Engineer: The target is a PaaI family thioesterase from Pseudomonadota, or possibly one domain of it. The site combines a helical region near its N-terminus with the loop at its C-terminus.

The target sequence is: MSLLSKDAQIFLATGFKSAPVAKTMGLILTYDDEGNAQIAWKREPGYDHGMGDTHGGIFCTMLDSAGWFTVAAQCKKMVVTSDLHVRMLQPAKQQDLVATARMVRSGGKLAVASMELHSADGQLVATGTASFAILGDLPI

The starting minibinder, 64 residues long, is: MGEEELERYIIRLAYRYARVIMKKMGQPGETDRVAKMIIQMLKEQEPEQRDVLMDIMEKYIARN

A model of the two together, with the target as the first chain:
């Protein structure tokens, strides 16, 4: 792993820790050995829908964050989500969740990632794909 | 370094860093808002992590 790639992960992970959405929801960002983001979330009933399980909006936020931080770190670019497509496959069953992502394609103006959301018991809860518009270099 | 000296350094660094970024993005009018965000972010870090991040920022400023 190059020094700039390590700096990108440190910069992004430290910034996410301070981000309002991460603090409010309790989202934790880490990177795996391949430079893919892992977004962890501890079950919090305050985010339940009316039927008593985790709201699908939480899934979307976690998947978007996993894709965003994977692309930003691996490309070393500041990006913005252009579109997010989520398929919700089964309920979370009131469990802790982890979103992971991998790069699908990167270009000069656009990057694409695929994402998965798993519950603590290892079940696949949702999948996603997203496009990210490239705005410029990360300031590292 | 005392607490007041550190705070002044954090503020000055954040503005220097934000200025470089916002000029490159063609949005110099955003410098103040972004600097304030950076100050808050740096103050929220544990000292060891804050020092690593400040070093990244100093090196970026020096290259740009």
């Amino acid at each position: 792993m190059s020094l700039l790639s390590k700096d990108a992960q440190i910069f992004l992970a430290t910034g996410f820790k301070s981000a309002p959405v991460a603090k409010t929801m309790g989202l934790i960002l880490t990177y795996d050995d391949e430079g893919n983001a892992q977004i962890a979330w501890k079950r919090e009933p305050g985010y339940d829908h009316g039927m008593g399980d985790t709201h699908g909006g939480i899934f979307c936020t976690m998947l978007d964050s996993a894709g965003w931080f994977t692309v930003a770190a691996q490309c070393k670019k500041m990006v913005v989500t252009s579109d997010l497509h989520v398929r919700m496959l089964q309920p979370a069953k009131q469990q802790d969740l982890v979103a992971t992502a991998r790069m699908v394609r990167s270009g000069g103006k656009l990057a694409v990632a695929s994402m998965e959301l798993h519950s603590a018991d290892g079940q696949l809860v949702a999948t996603g794909t997203a496009s990210f518009a490239i705005l410029g270099d990360l300031p590292i | 370094m005392g607490e007041e000296e550190l705070e002044r350094y954090i503020i000055r660094l954040a503005y220097r860093y934000a200025r470089v970024i916002m000029k490159k993005m063609g949005q110099p009018g955003e410098t103040d808002r972004v600097a304030k965000m950076i100050i808050q972010m740096l103050k929220e870090q544990e000292p060891e992590q804050r020092d690593v991040l400040m070093d990244i920022m100093e090196k970026y400023i020096a290259r740009n």

How do they meet?

Analyst: Binder helix 1 rests on target P139, while helix 2 and the following loop face target T14, S18 and K23. Helix 3 covers target D7, I10, F11, T14, P139 and I140. All structures and outcomes here are computed predictions, not measurements. Each mutant is built from and compared with the best design so far, the reference.

Engineer: Binder M41 lies against target S18, while G2 and P28 make no lasting contact. Would G2->S + P28->E + M41->I be preferred over the reference?

Analyst: No, neither is predicted to bind better, so the reference stays. Binder I41 only grazes target T14 and S18, and the other two positions remain out of contact.

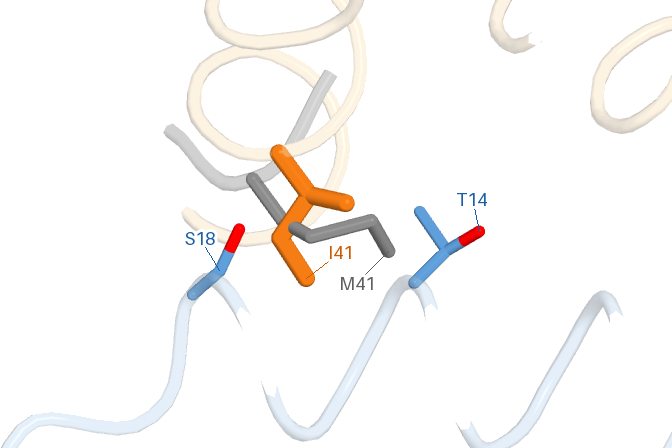
M41->I is shown by target T14 and S18, with the old side chain gray, the new one orange and target residues blue. In every panel, a dashed line is a polar contact in that particular model; the text goes by what most predictions agree on, which may be fewer bonds.

Engineer: Binder Q45, in the loop, touches target T14 and hydrogen-bonds to S18. What does Q45->T do to the interaction?

Analyst: It greatly tightens the predicted interaction, and this mutant becomes the reference. Threonine still touches target T14 but loses the hydrogen bond, so the contacts don't explain the gain.

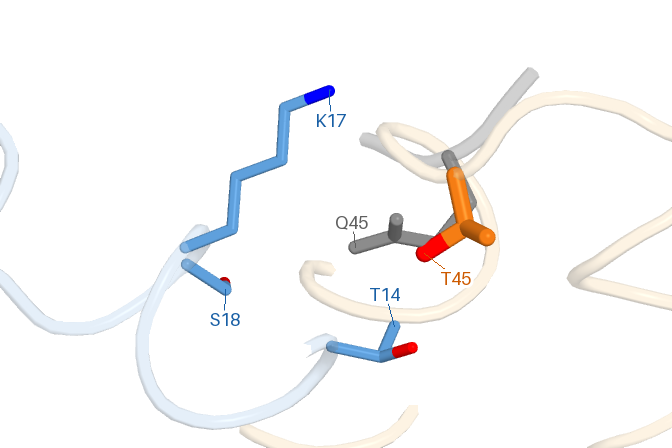
Q45->T is shown with target T14, K17 and S18.

Engineer: On binder helix 3, V52 touches target I10, L53 meets target F11 and T14, and I56 meets target D7 and I140. Is V52->I + L53->Y + I56->V an upgrade?

Analyst: No, it's a large predicted downgrade, with no reliable bound arrangement. Tyrosine may be too bulky for leucine's space, though any of the changes could contribute.

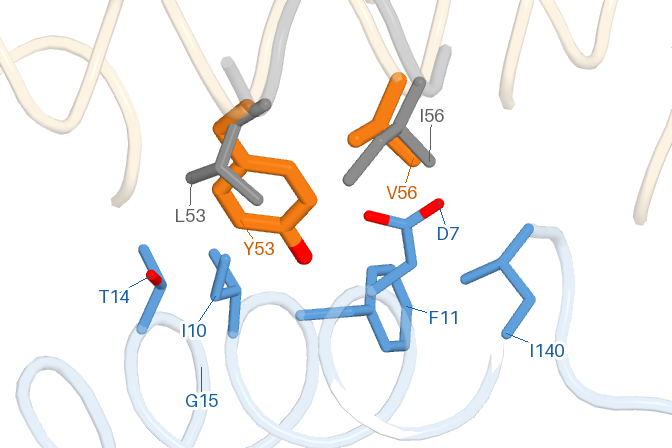
L53->Y + I56->V is shown with target D7, I10, F11, T14 and I140.

Engineer: Binder M41, on helix 2, now rests on target T14 and S18. What consequence does M41->E have?

Analyst: Predicted binding becomes much weaker. Glutamate keeps both contacts and adds a hydrogen bond to the backbone of target G15, but that probably fails to repay the cost of partly burying a charge.

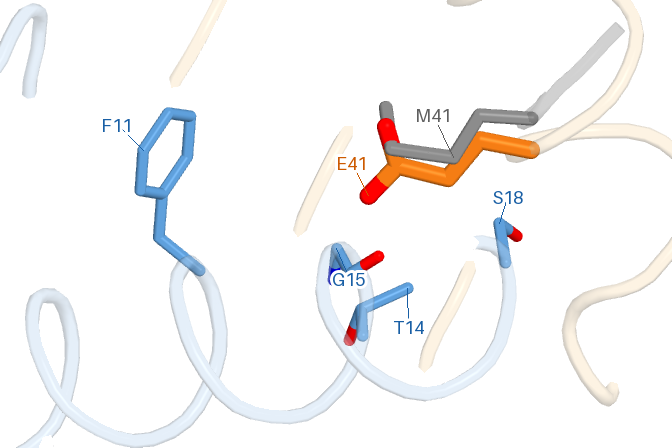
M41->E is shown with target F11, T14, G15 and S18.

Engineer: Binder M41 has those same contacts, and K59 on helix 3 has no steady partner. Would M41->I + K59->R be preferred?

Analyst: Yes, it's predicted to bind better, and both changes carry forward. Binder I41 sits on target T14 and S18, and R59 forms a salt bridge with target D7, though binder T45 slips away from target T14. The bridge is a plausible cause, but no mutant isolates it.

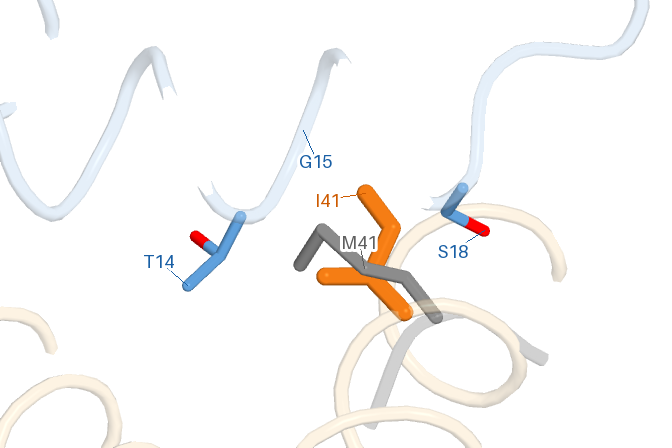
M41->I is shown with target T14, G15 and S18.

Engineer: Binder I38, on helix 2, makes no consistent target contact. What does I38->F do?

Analyst: It tightens the modelled interaction and joins the reference. The larger ring reaches target F11, probably burying more hydrophobic surface. Binder I41 also gains contact with target G15, while binder L53 loses target T14.

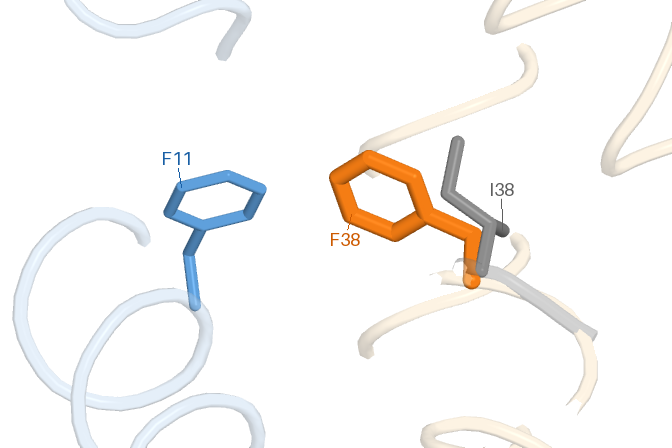
I38->F is shown with target F11.

Engineer: Binder I56 lies against target D7 and I140. Is I56->M an upgrade?

Analyst: No, it's a predicted downgrade. Methionine keeps those partners and adds target I10, while binder I41 loses target S18. A flexible chain may fit here less snugly than branched isoleucine, despite reaching further.

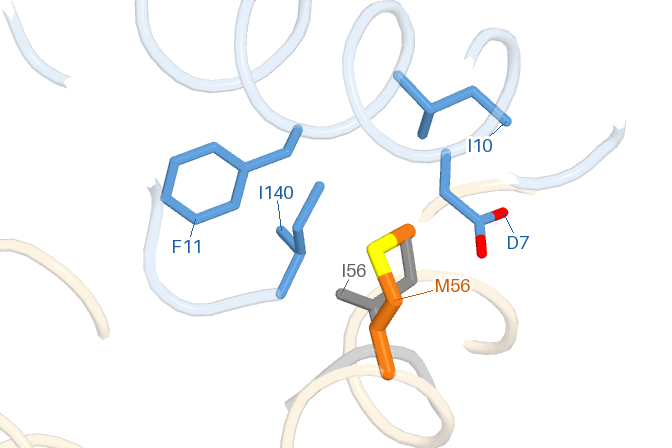
I56->M is shown with target D7, I10, F11 and I140.

Engineer: Binder F38 and L53 both touch target F11, and I56 touches target D7 and I140. What follows from F38->L + L53->V + I56->K?

Analyst: Predicted binding becomes far weaker, and the binder has no dependable placement. Shrinking two side chains around target F11 and putting a charge into a packed position could each hurt, but their effects aren't separated.

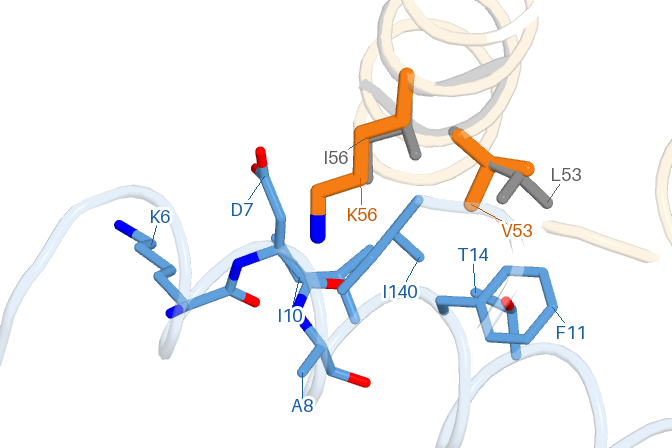
L53->V + I56->K is overlaid on the earlier design's pose, with target D7, I10, F11, T14 and I140.

Engineer: Binder I21, on helix 1, touches target P139. Would I21->V be preferred?

Analyst: No, neither is expected to bind better, so isoleucine stays. Valine still reaches target P139, which may be enough here, although binder Y17 loses a contact with target F11.

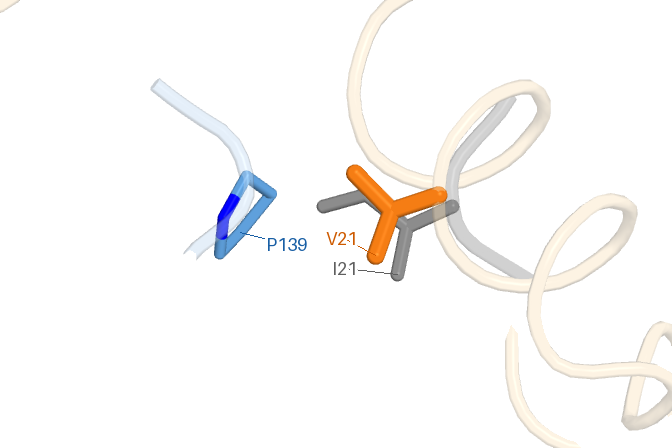
I21->V is shown with target P139.

Engineer: Binder E3 has no stable contact, T45 just brushes target T14, and V52 touches target I10. What does E3->K + T45->Q + V52->A do?

Analyst: It tightens the predicted interaction, and all three carry forward. Binder Q45 rests on target T14 and hydrogen-bonds to its backbone, A52 keeps target I10, and K3 has no partner. Binder E44 gains a backbone hydrogen bond with target K17, and L53 regains target T14.

Threonine was strongly favored over glutamine earlier, so the preference at binder position 45 may depend on its surroundings, or the accompanying changes may outweigh a cost.

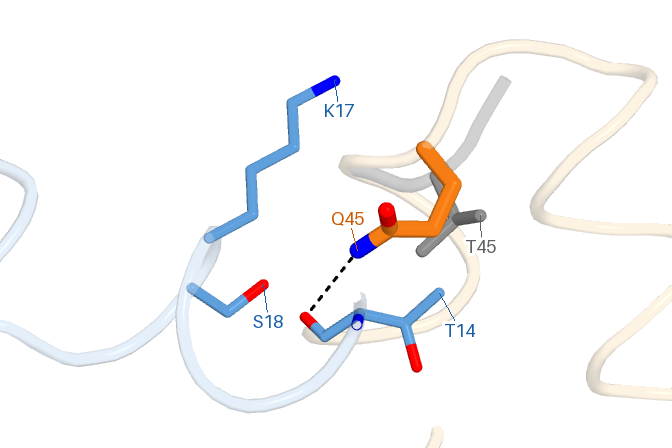
T45->Q is shown with target T14, K17 and S18.

Engineer: Binder Q40, on helix 2, skims target S18 and K23. Is Q40->K an upgrade?

Analyst: No, it's a sideways move in predicted binding and isn't kept. Lysine hydrogen-bonds to the side chain and backbone of target S18, but repulsion from nearby target K23 may cancel the benefit.

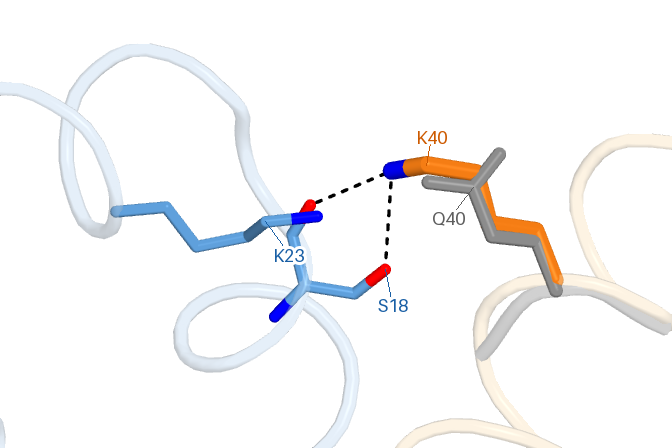
Q40->K is shown with target S18 and K23.

Engineer: Binder F38 meets target F11, and I41 covers target T14, G15 and S18. What consequence does F38->T + I41->H have?

Analyst: Computed binding becomes weaker. Threonine loses target F11, while histidine touches target T14 and hydrogen-bonds to S18. The backbone hydrogen bonds with target K17 and T14 also disappear. Trading hydrophobic packing for polar groups is the likely problem, though neither change can be singled out.

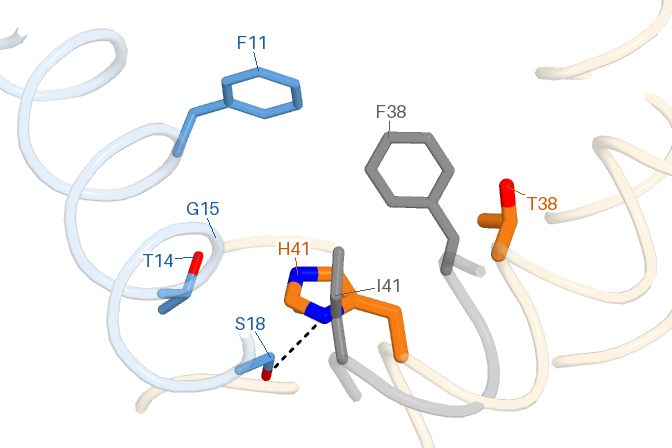
F38->T + I41->H is shown with target F11, T14, G15 and S18.

Engineer: Binder L53 sits on target F11 and T14, and I56 on target D7, I10 and I140. Would L53->F + I56->Y be preferred?

Analyst: No, the reference is predicted to bind far better. The mutant gives no trustworthy complex, perhaps because two aromatic rings overcrowd this face of helix 3.

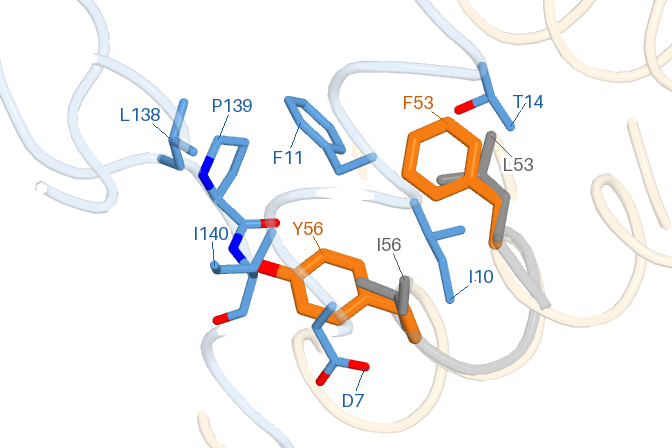
L53->F + I56->Y is overlaid on the earlier design's pose, with target D7, I10, F11, T14 and I140.

Engineer: Binder E44 hydrogen-bonds with target K17 and S18 and pairs with target K23, while binder R59 pairs with target D7. What does E44->N + R59->H do?

Analyst: It loosens the modelled interaction. Asparagine keeps the hydrogen bonds, but both salt bridges vanish, histidine finds no partner, and binder I41 loses target S18. That suggests at least one of the charge pairs matters.

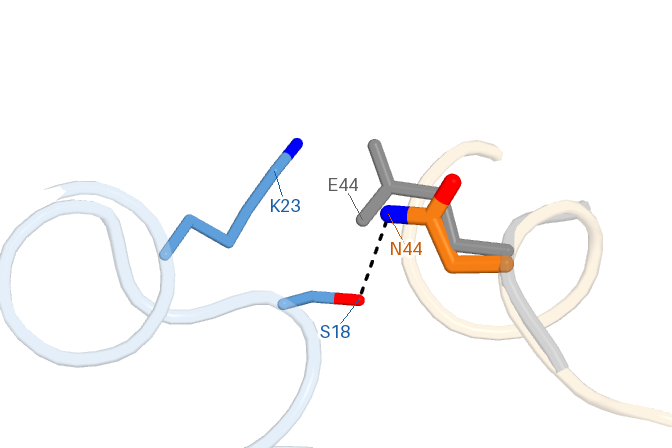
E44->N is shown with target S18 and K23.

Engineer: Binder R63, at the end of helix 3, hydrogen-bonds to the backbone of target I140. Is R63->Y an upgrade?

Analyst: No, it's predicted to be a sideways move, so arginine stays. Tyrosine makes no lasting contact, suggesting that the hydrogen bond contributes little.

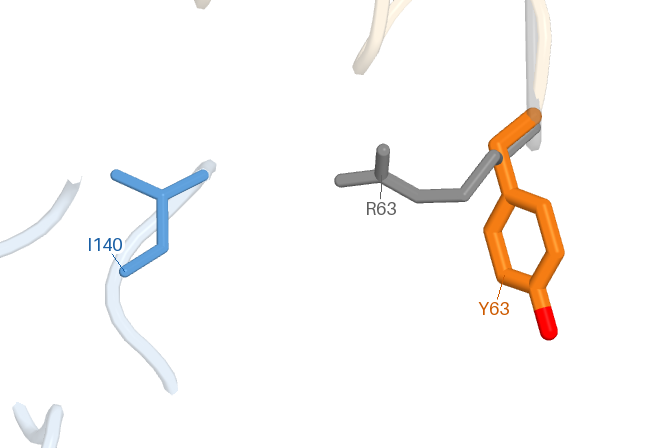
R63->Y is shown with target I140.

Engineer: Binder L53 touches target F11 and T14. What consequence does L53->V have alone?

Analyst: Predicted binding becomes weaker. Valine keeps target T14 but loses F11, probably because it is too short. Binder I41 also loses target T14 and G15, and E44 loses its bond with target K17, although Q45 gains one to target S18.

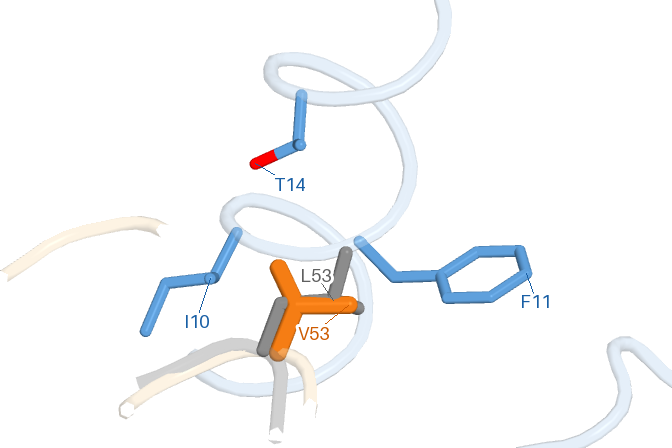
L53->V is shown with target I10, F11 and T14.

Engineer: With binder R63 bonded to the backbone of target I140, would R63->E be preferred?

Analyst: No, neither is predicted to bind better, and the reference stands. Glutamate loses the contact and reverses the charge without a notable cost, again suggesting a tolerant position.

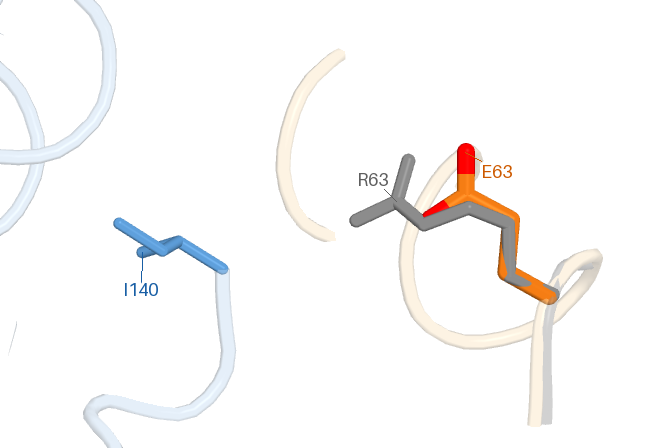
R63->E is shown with target I140.

Engineer: Which design is best overall?

Analyst: The one carrying E3->K + I38->F + M41->I + V52->A + K59->R, with glutamine back at position 45. It is predicted to bind far better than the start, and its interface is modelled with confidence.

Its sequence is: MGKEELERYIIRLAYRYARVIMKKMGQPGETDRVAKMFIQILKEQEPEQRDALMDIMERYIARN

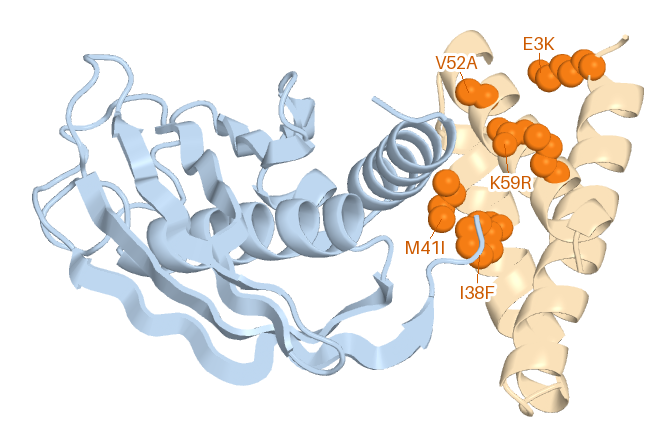
The final complex is shown with the target pale blue, the binder pale orange and side chains that differ from the start as orange spheres.

Engineer: What does this target want from a binder?

Analyst: The predictions favor a closely fitted hydrophobic center: binder F38 and L53 against target F11, I56 against target D7, I10 and I140, and a nonpolar residue such as I41 over target T14, G15 and S18. Binder Y17 and Y60 cover the target's C-terminal loop, though no mutant tests them.

Around that center, they favor complementary charges, binder E44 with target K23 and binder R59 with target D7, although their separate contributions are unresolved. In the binder, alanine suffices at 52, valine is tolerated at 21, and position 63 accepts quite different side chains. The choice between glutamine and threonine at 45 may depend on context.

They disfavor glutamate at binder position 41, valine at 53 and methionine at 56. Combinations that put aromatic rings at 53 and 56, lysine at 56, or polar residues at 38 and 41 are also predicted to bind worse. An extra contact or hydrogen bond seems to help only when the side chain's size and charge suit its surroundings.